Mutations in a nanobody directed at a C11orf68 homolog

The target is the UPF0696 protein C11orf68 homolog from Saccostrea cucullata, possibly a single domain of it: DDGFGWIRVVRSEKSKYENDSDEMDVLGLKEAWENLKASARDISKDKIFELANNFRVTAGKWMFFVSTGGKGDYLWSLVAKGIVNGNTLARKAKISASTLGRECPYANVHVVCIKNDNFCDEDQVYESERTIRSLGIKCQLQYKPDIFTRLEVYKNNIWNLRPTIYISNFDVISNATIIKEVW

The starting binder is a 124-residue nanobody: QVQLVESGGGLVQTGDSLRLSCAASGRTISDAALGWFRQAPGKERELVAAISRRRDRTYYADFAKGRFTISRDNAKNMLYLRMSSLKPEDTAVYYCAADTKGNGYRHPSGYDYWGQGTQVTVSS

Computed backbone of the complex, before any changes:
């Protein structure tokens, strides 16, 4: 836990999608990124997938936002119990915590992140979403691959890349979810 | 360890329909996402359609929407592309491909196995 203000839950059991011999190469990724940026060409989604796969920086997360208070605590408890009890594909989740004494426009909003191992595997991402919904989570979910954070690619970057690549909405009329790719 | 063989290509006229087949061997493709790509002379290979390994999602390039249908039969280890309302612009070599590693089935870089292709020619 390198981040101040996060509460984490982890199930120690190894993911069925994880390769024991594989290792992230963040330094190689960043070097390749610098070379790619120097080309002055558009950076496509294909290149992001290629970088993620080549350097094994493939983790990503479904996220939702809650206001401070009883509903936020309840929704977090559903996620945390789901992780510990093995009811979700995800083995890790975290929630942002208030920082005592800090003033921020978003101080009363918390983000819940629920991680999976491979954002390139769309079926894994969809299965993670499905198991999150099985916990009773009906909020909008947004999906962000870790590679964007590691490369410091944020909203409104010069490459027109969107760090959020899926949005999931729960449709109360159909009682079902709809996932849209948005990048 | 997966071999993919396309069939069903040929010469057809504008407006015709054609069904491409892709037979997989070496192992079952039930755990793979599958796609059809095409490449016209002097152009880059482009995605036509893809289907997830769970079969619950399909993706089509804009030019294929409404005219082409991708399907798979895991019991027969087959992938299909039904093409209707064919146009001369659809003339290309068509390839089937598999993403067995989860590298991204809507992107060419995600595919680890490729067929050798079947020619489709659409005359005026």

The site comprises an acidic stretch of the target, D121, E122 and D123, and a helical face bearing K45, D46, F49 and N53. The nanobody reaches it through CDR2 and CDR3, and its numbering is sequential rather than an antibody scheme. All structures and binding changes described here are computed predictions, not laboratory measurements.

The first design is S52->H + N103->E + P108->V + S109->A. Binder N103 packs against target N53 and hydrogen-bonds to it through the backbone, while the other three only graze the target. The result is expected to be a weaker binder, and it has no reliable placement. An added carboxylate may suit this acidic site poorly, but no mutation is isolated.

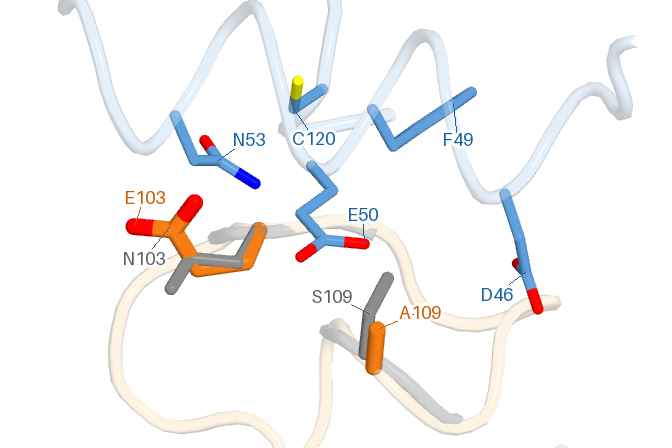
N103->E and S109->A laid onto the earlier pose near target D46, F49 and N53, with old side chains gray, new ones orange and target residues blue. These views use one predicted model apiece and draw its polar contacts as dashes; only those that persist from model to model count as bonds in the text.

Y105->R replaces a CDR3 tyrosine that lies against target E122 and hydrogen-bonds to it. The mutation is expected to reduce affinity. Arginine could in principle pair with the glutamate, but the modelled complex is too uncertain to show why it fares poorly here.

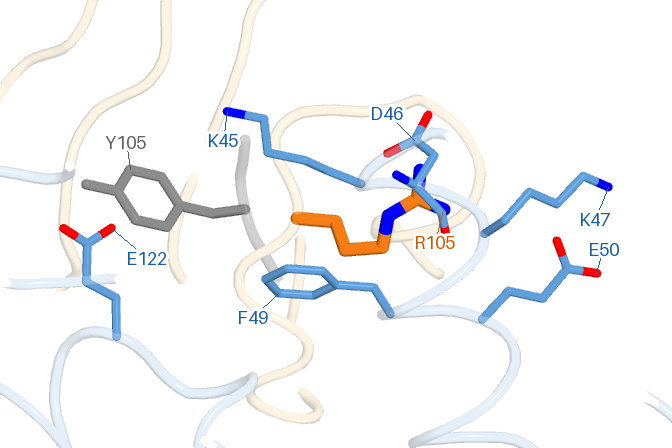
Y105->R laid onto the earlier pose, with target D46, F49 and E122.

In CDR2, R57->L removes an arginine that forms salt bridges with target E122 and D123 and rests on Y126. A weaker binder is expected, with no dependable pose. Leucine could cover a ring but cannot pair with acids, which probably accounts for the loss.

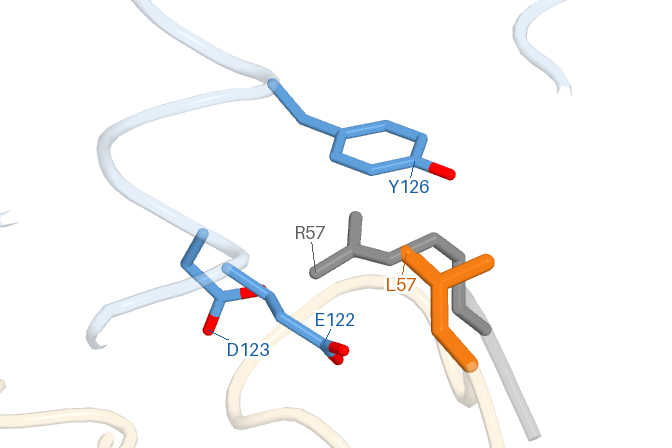
R57->L beside target E122, D123 and Y126.

N103->Y puts an aromatic ring in place of the asparagine that meets target N53. This is expected to reduce affinity, and the binder's position becomes uncertain. The rigid ring may fit poorly in this part of the loop.

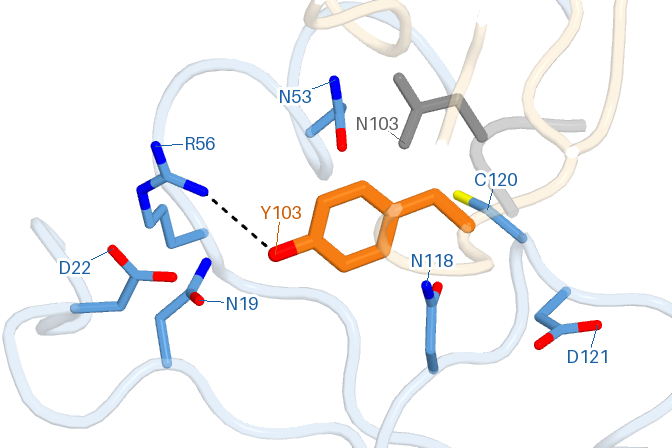
N103->Y with target residues including N53, N118 and C120.

The next design is S52->R + R53->Q + G102->L + P108->V. Binder R53 forms salt bridges with target D121 and D123, G102 makes backbone hydrogen bonds with N118 and D121, and the other two are peripheral. It is expected to be a weaker binder, and no trustworthy complex emerges. Losing the salt bridges or disturbing the backbone at 102 could each contribute.

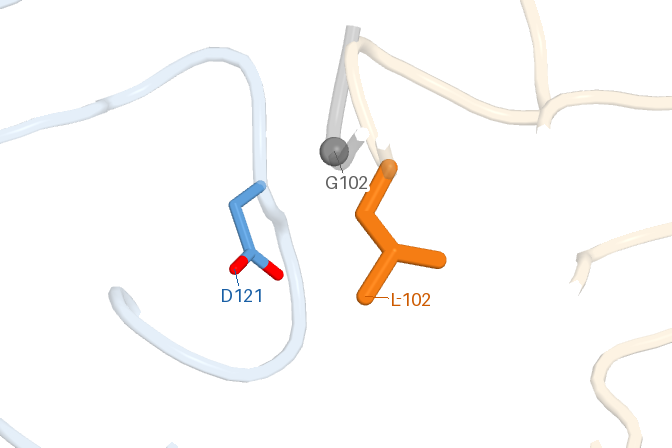
G102->L beside target D121.

N103->Q keeps the amide that lies against target N53 but extends it by one carbon. Affinity is expected to fall, and the pose is unresolved. Keeping the functional group is apparently not enough.

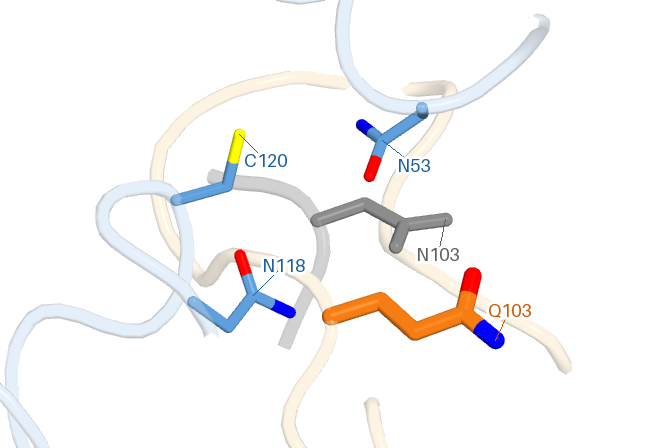
N103->Q with target N53, N118 and C120.

In S52->G + R54->Y + Y105->W + P108->L, binder S52 and R54 lie at target D123, Y105 bonds to E122, and P108 brushes D46. Affinity is expected to stay about the same, so the starting sequence remains the running best. W105 packs on E122 without the hydrogen bond, and the other replacements keep their predecessors' contacts. That bond may be dispensable, although the mutations could also offset one another.

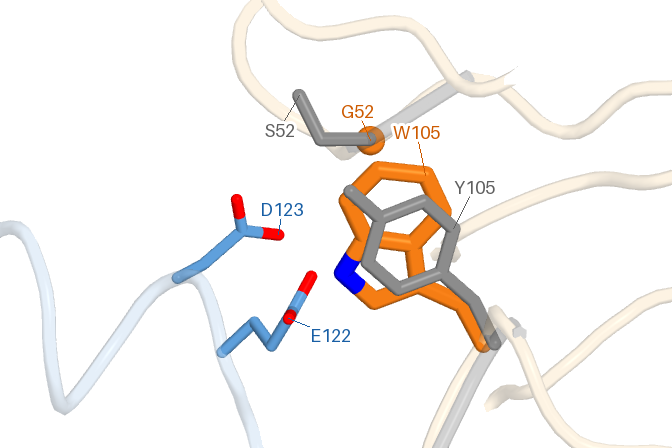
Y105->W and S52->G near target E122 and D123.

S52->G alone removes a serine that only skims target D123. The design is expected to be a weaker binder and cannot be placed with confidence. So faint a contact does not explain the loss.

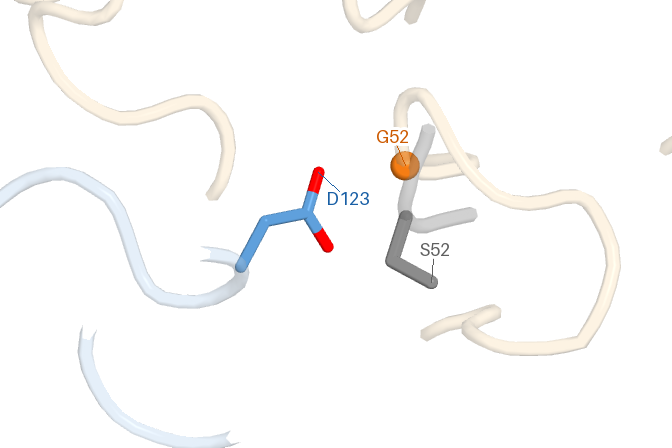
S52->G beside target D123.

S52->T + G102->D + Y105->W + R106->P alters that serine, the backbone-bonded glycine, the tyrosine on target E122, and an arginine that bridges target E122 and E181. Together they are expected to reduce affinity, leaving no credible pose. The design adds an acid, removes a base and constrains the loop with proline, any of which might be costly.

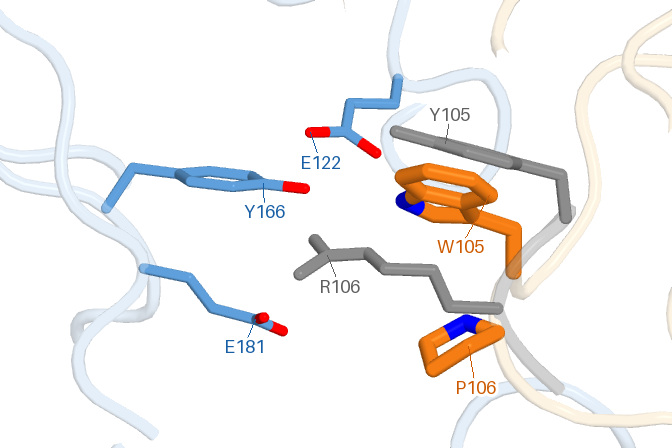
Y105->W and R106->P laid onto the earlier pose, with target E122, Y166 and E181.

G102->N adds a polar side chain where the binder's backbone bonds to target N118 and D121. A weaker binder is expected, again of uncertain placement. Asparagine may disturb the glycine's backbone geometry without offering useful packing in return.

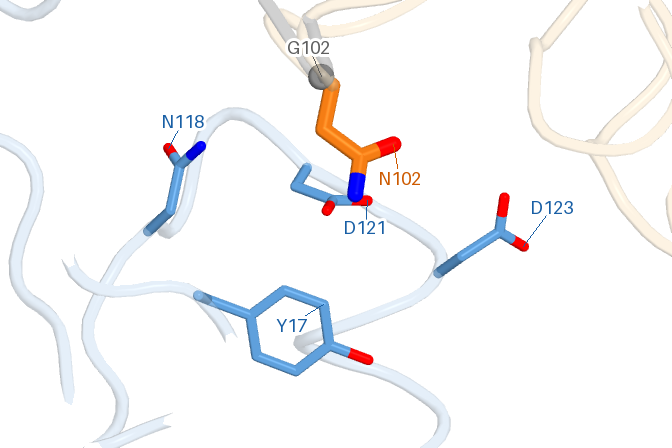
G102->N with target Y17, N118, D121 and D123.

S52->G + G102->F + N103->R + H107->F changes the serine near target D123, the residues bonded to N118, D121 and N53, and a histidine lying on K45, D46 and F49. The combination is expected to enhance affinity and becomes the running best. F102 packs against target Y17 and keeps the backbone bond to N118, and F107 rests on F49. R103 forms a salt bridge with target D22, though it also approaches the like-charged target R56. Aromatic packing and charge pairing plausibly help, but the credit belongs to the set.

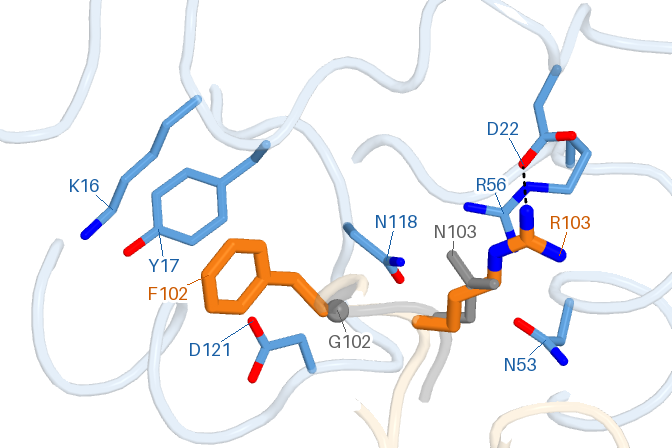
N103->R and G102->F near target Y17, D22, R56 and N118, with the earlier binder laid onto this design's pose.

On that background comes A32->L + G52->S + K101->N + F102->G. Binder F102 contacts target Y17 and N118, K101 and G52 graze N19 and D123 respectively, and A32 in CDR1 has no steady partner. This is expected to be a much weaker binder, with no reliable pose. Removal of the ring at 102 is a plausible cause, though not a separable one.

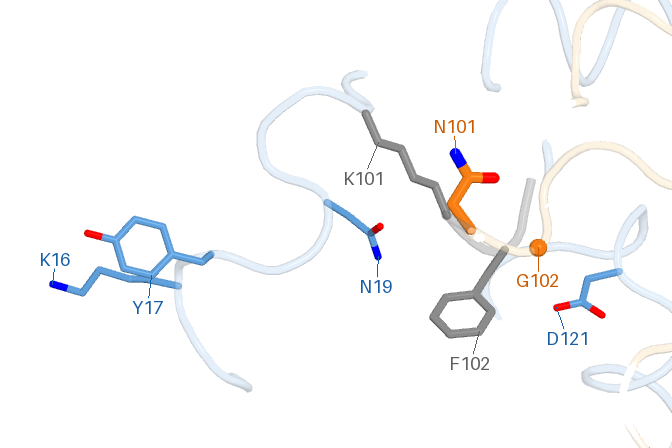
F102->G and K101->N with target K16, Y17, N19 and D121.

G104->A adds a methyl group to a CDR3 glycine that now lightly touches target C120 and D121. The mutation is expected to reduce affinity. Alanine makes only glancing contact with target F49, N53 and C120, so the loop may need glycine's flexibility or small size here.

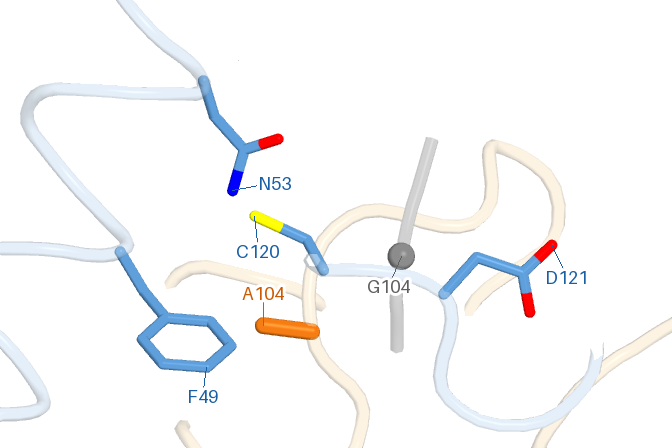
G104->A among target F49, N53, C120 and D121.

Y105->R is now made on the running best, where the tyrosine packs on target E122 without a hydrogen bond. It is expected to enhance affinity greatly, and it is carried forward. R105 keeps the packing and forms salt bridges with target E122 and D123. The pose shifts, so that binder F102 leaves target Y17 for D121, R103 leaves D22 for N53, and S109 loses a hydrogen bond to N53. Since the same mutation was unfavorable in the starting sequence, the charge pairing probably depends on the residues around it.

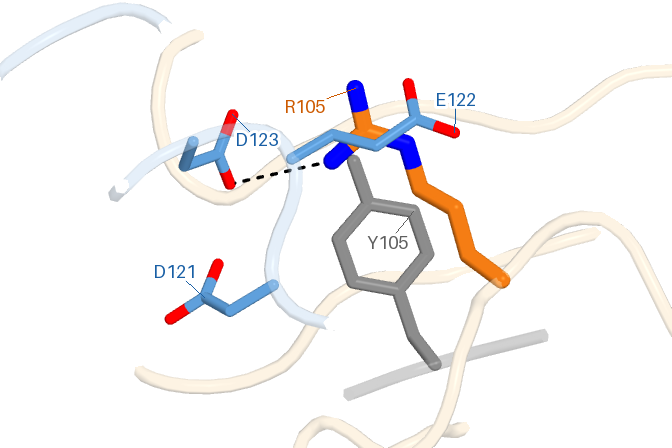
Y105->R with target D121, E122 and D123.

R53->N shortens and neutralizes the binder arginine that pairs with target D121 and D123 and packs on the latter. A much weaker binder is expected, and its placement is unclear. Asparagine probably supplies neither the charge nor enough surface to make up for it.

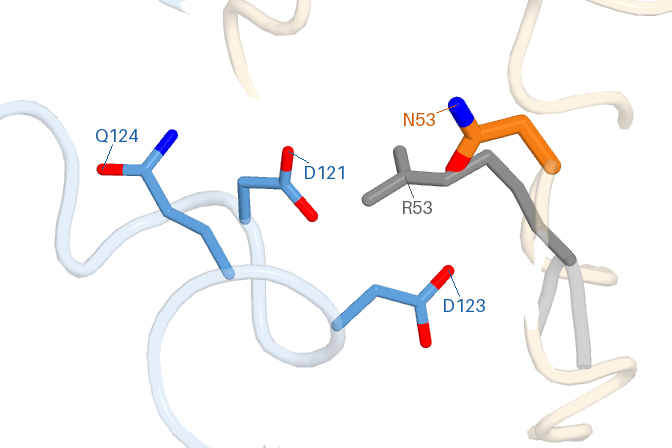
Binder R53->N with target D121, D123 and Q124.

R53->Y replaces the same salt-bridging arginine with an aromatic residue. This design is expected to be a stronger binder and becomes the running best. Y53 hydrogen-bonds to target D121, packs on D121 and D123, and retains the backbone bond to D123. Binder R54 gains packing on target D123 and E127, and R55 a salt bridge with E127, while S109 loses a hydrogen bond to D46. Position 53 thus seems to need reach and a hydrogen-bond donor more than a charge.

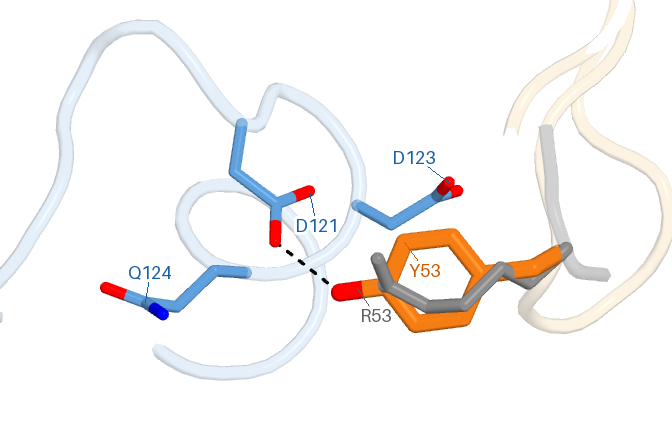
Binder R53->Y with target D121, D123 and Q124.

G52->S + Y53->R + R54->Y + R55->Y rewrites the CDR2 segment that covers target D121, D123 and E127, with R55 also lying against the like-charged target R130. It is expected to reduce affinity sharply. Binder R53 regains its salt bridges and R57 pairs with target D123, but neither new tyrosine engages E127. In CDR3, R103 returns to target D22, F102 leaves D121 and R105 loses D123. These losses probably outweigh the restored ion pairs, though no single mutation can be blamed.

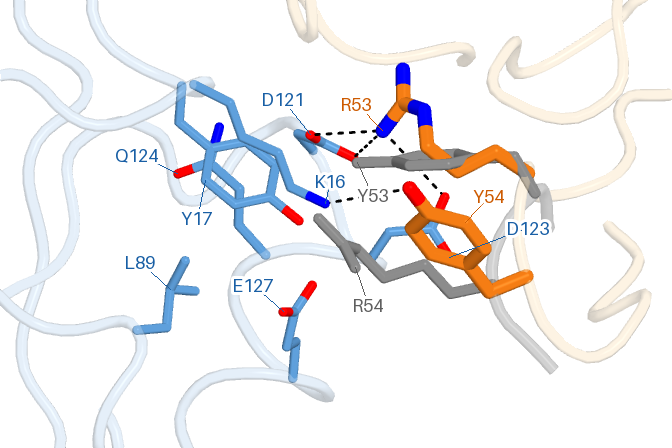
Binder Y53->R and R54->Y with target residues including D121, D123 and E127.

The best design overall carries S52->G + R53->Y + G102->F + N103->R + Y105->R + H107->F. It has a confidently modelled interface and is expected to be a much stronger binder than the start: QVQLVESGGGLVQTGDSLRLSCAASGRTISDAALGWFRQAPGKERELVAAIGYRRDRTYYADFAKGRFTISRDNAKNMLYLRMSSLKPEDTAVYYCAADTKFRGRRFPSGYDYWGQGTQVTVSS

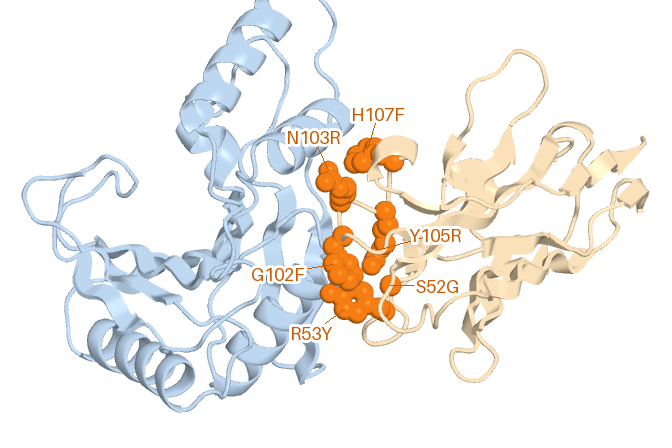
The final complex, with the target pale blue, the binder pale orange and side chains that differ from the start as orange spheres.

The predictions favor a binder that meets the target's acids with a mixture of arginines and rings. Binder R105 and R106 converge on target E122 and extend to D123 and E181, while R54 and R55 engage E127 and R57 rests on Y126. Position 53 favors a large hydrogen-bond donor over target D121 and D123, with tyrosine ahead of arginine. Binder F102 on target D121, R103 on N53 and F107 on the F49 face complete the interface, although these and G52 are supported only as a group, and R105 is favorable only in their company.

The predictions disfavor asparagine at binder position 53 or 102, leucine at 57, tyrosine or glutamine at 103, and even a methyl group at 104. Acids added to CDR3 appear only in unfavorable combinations, so caution is reasonable there. Positive charge alone is no guarantee, since its predicted value depends on how the loops present it.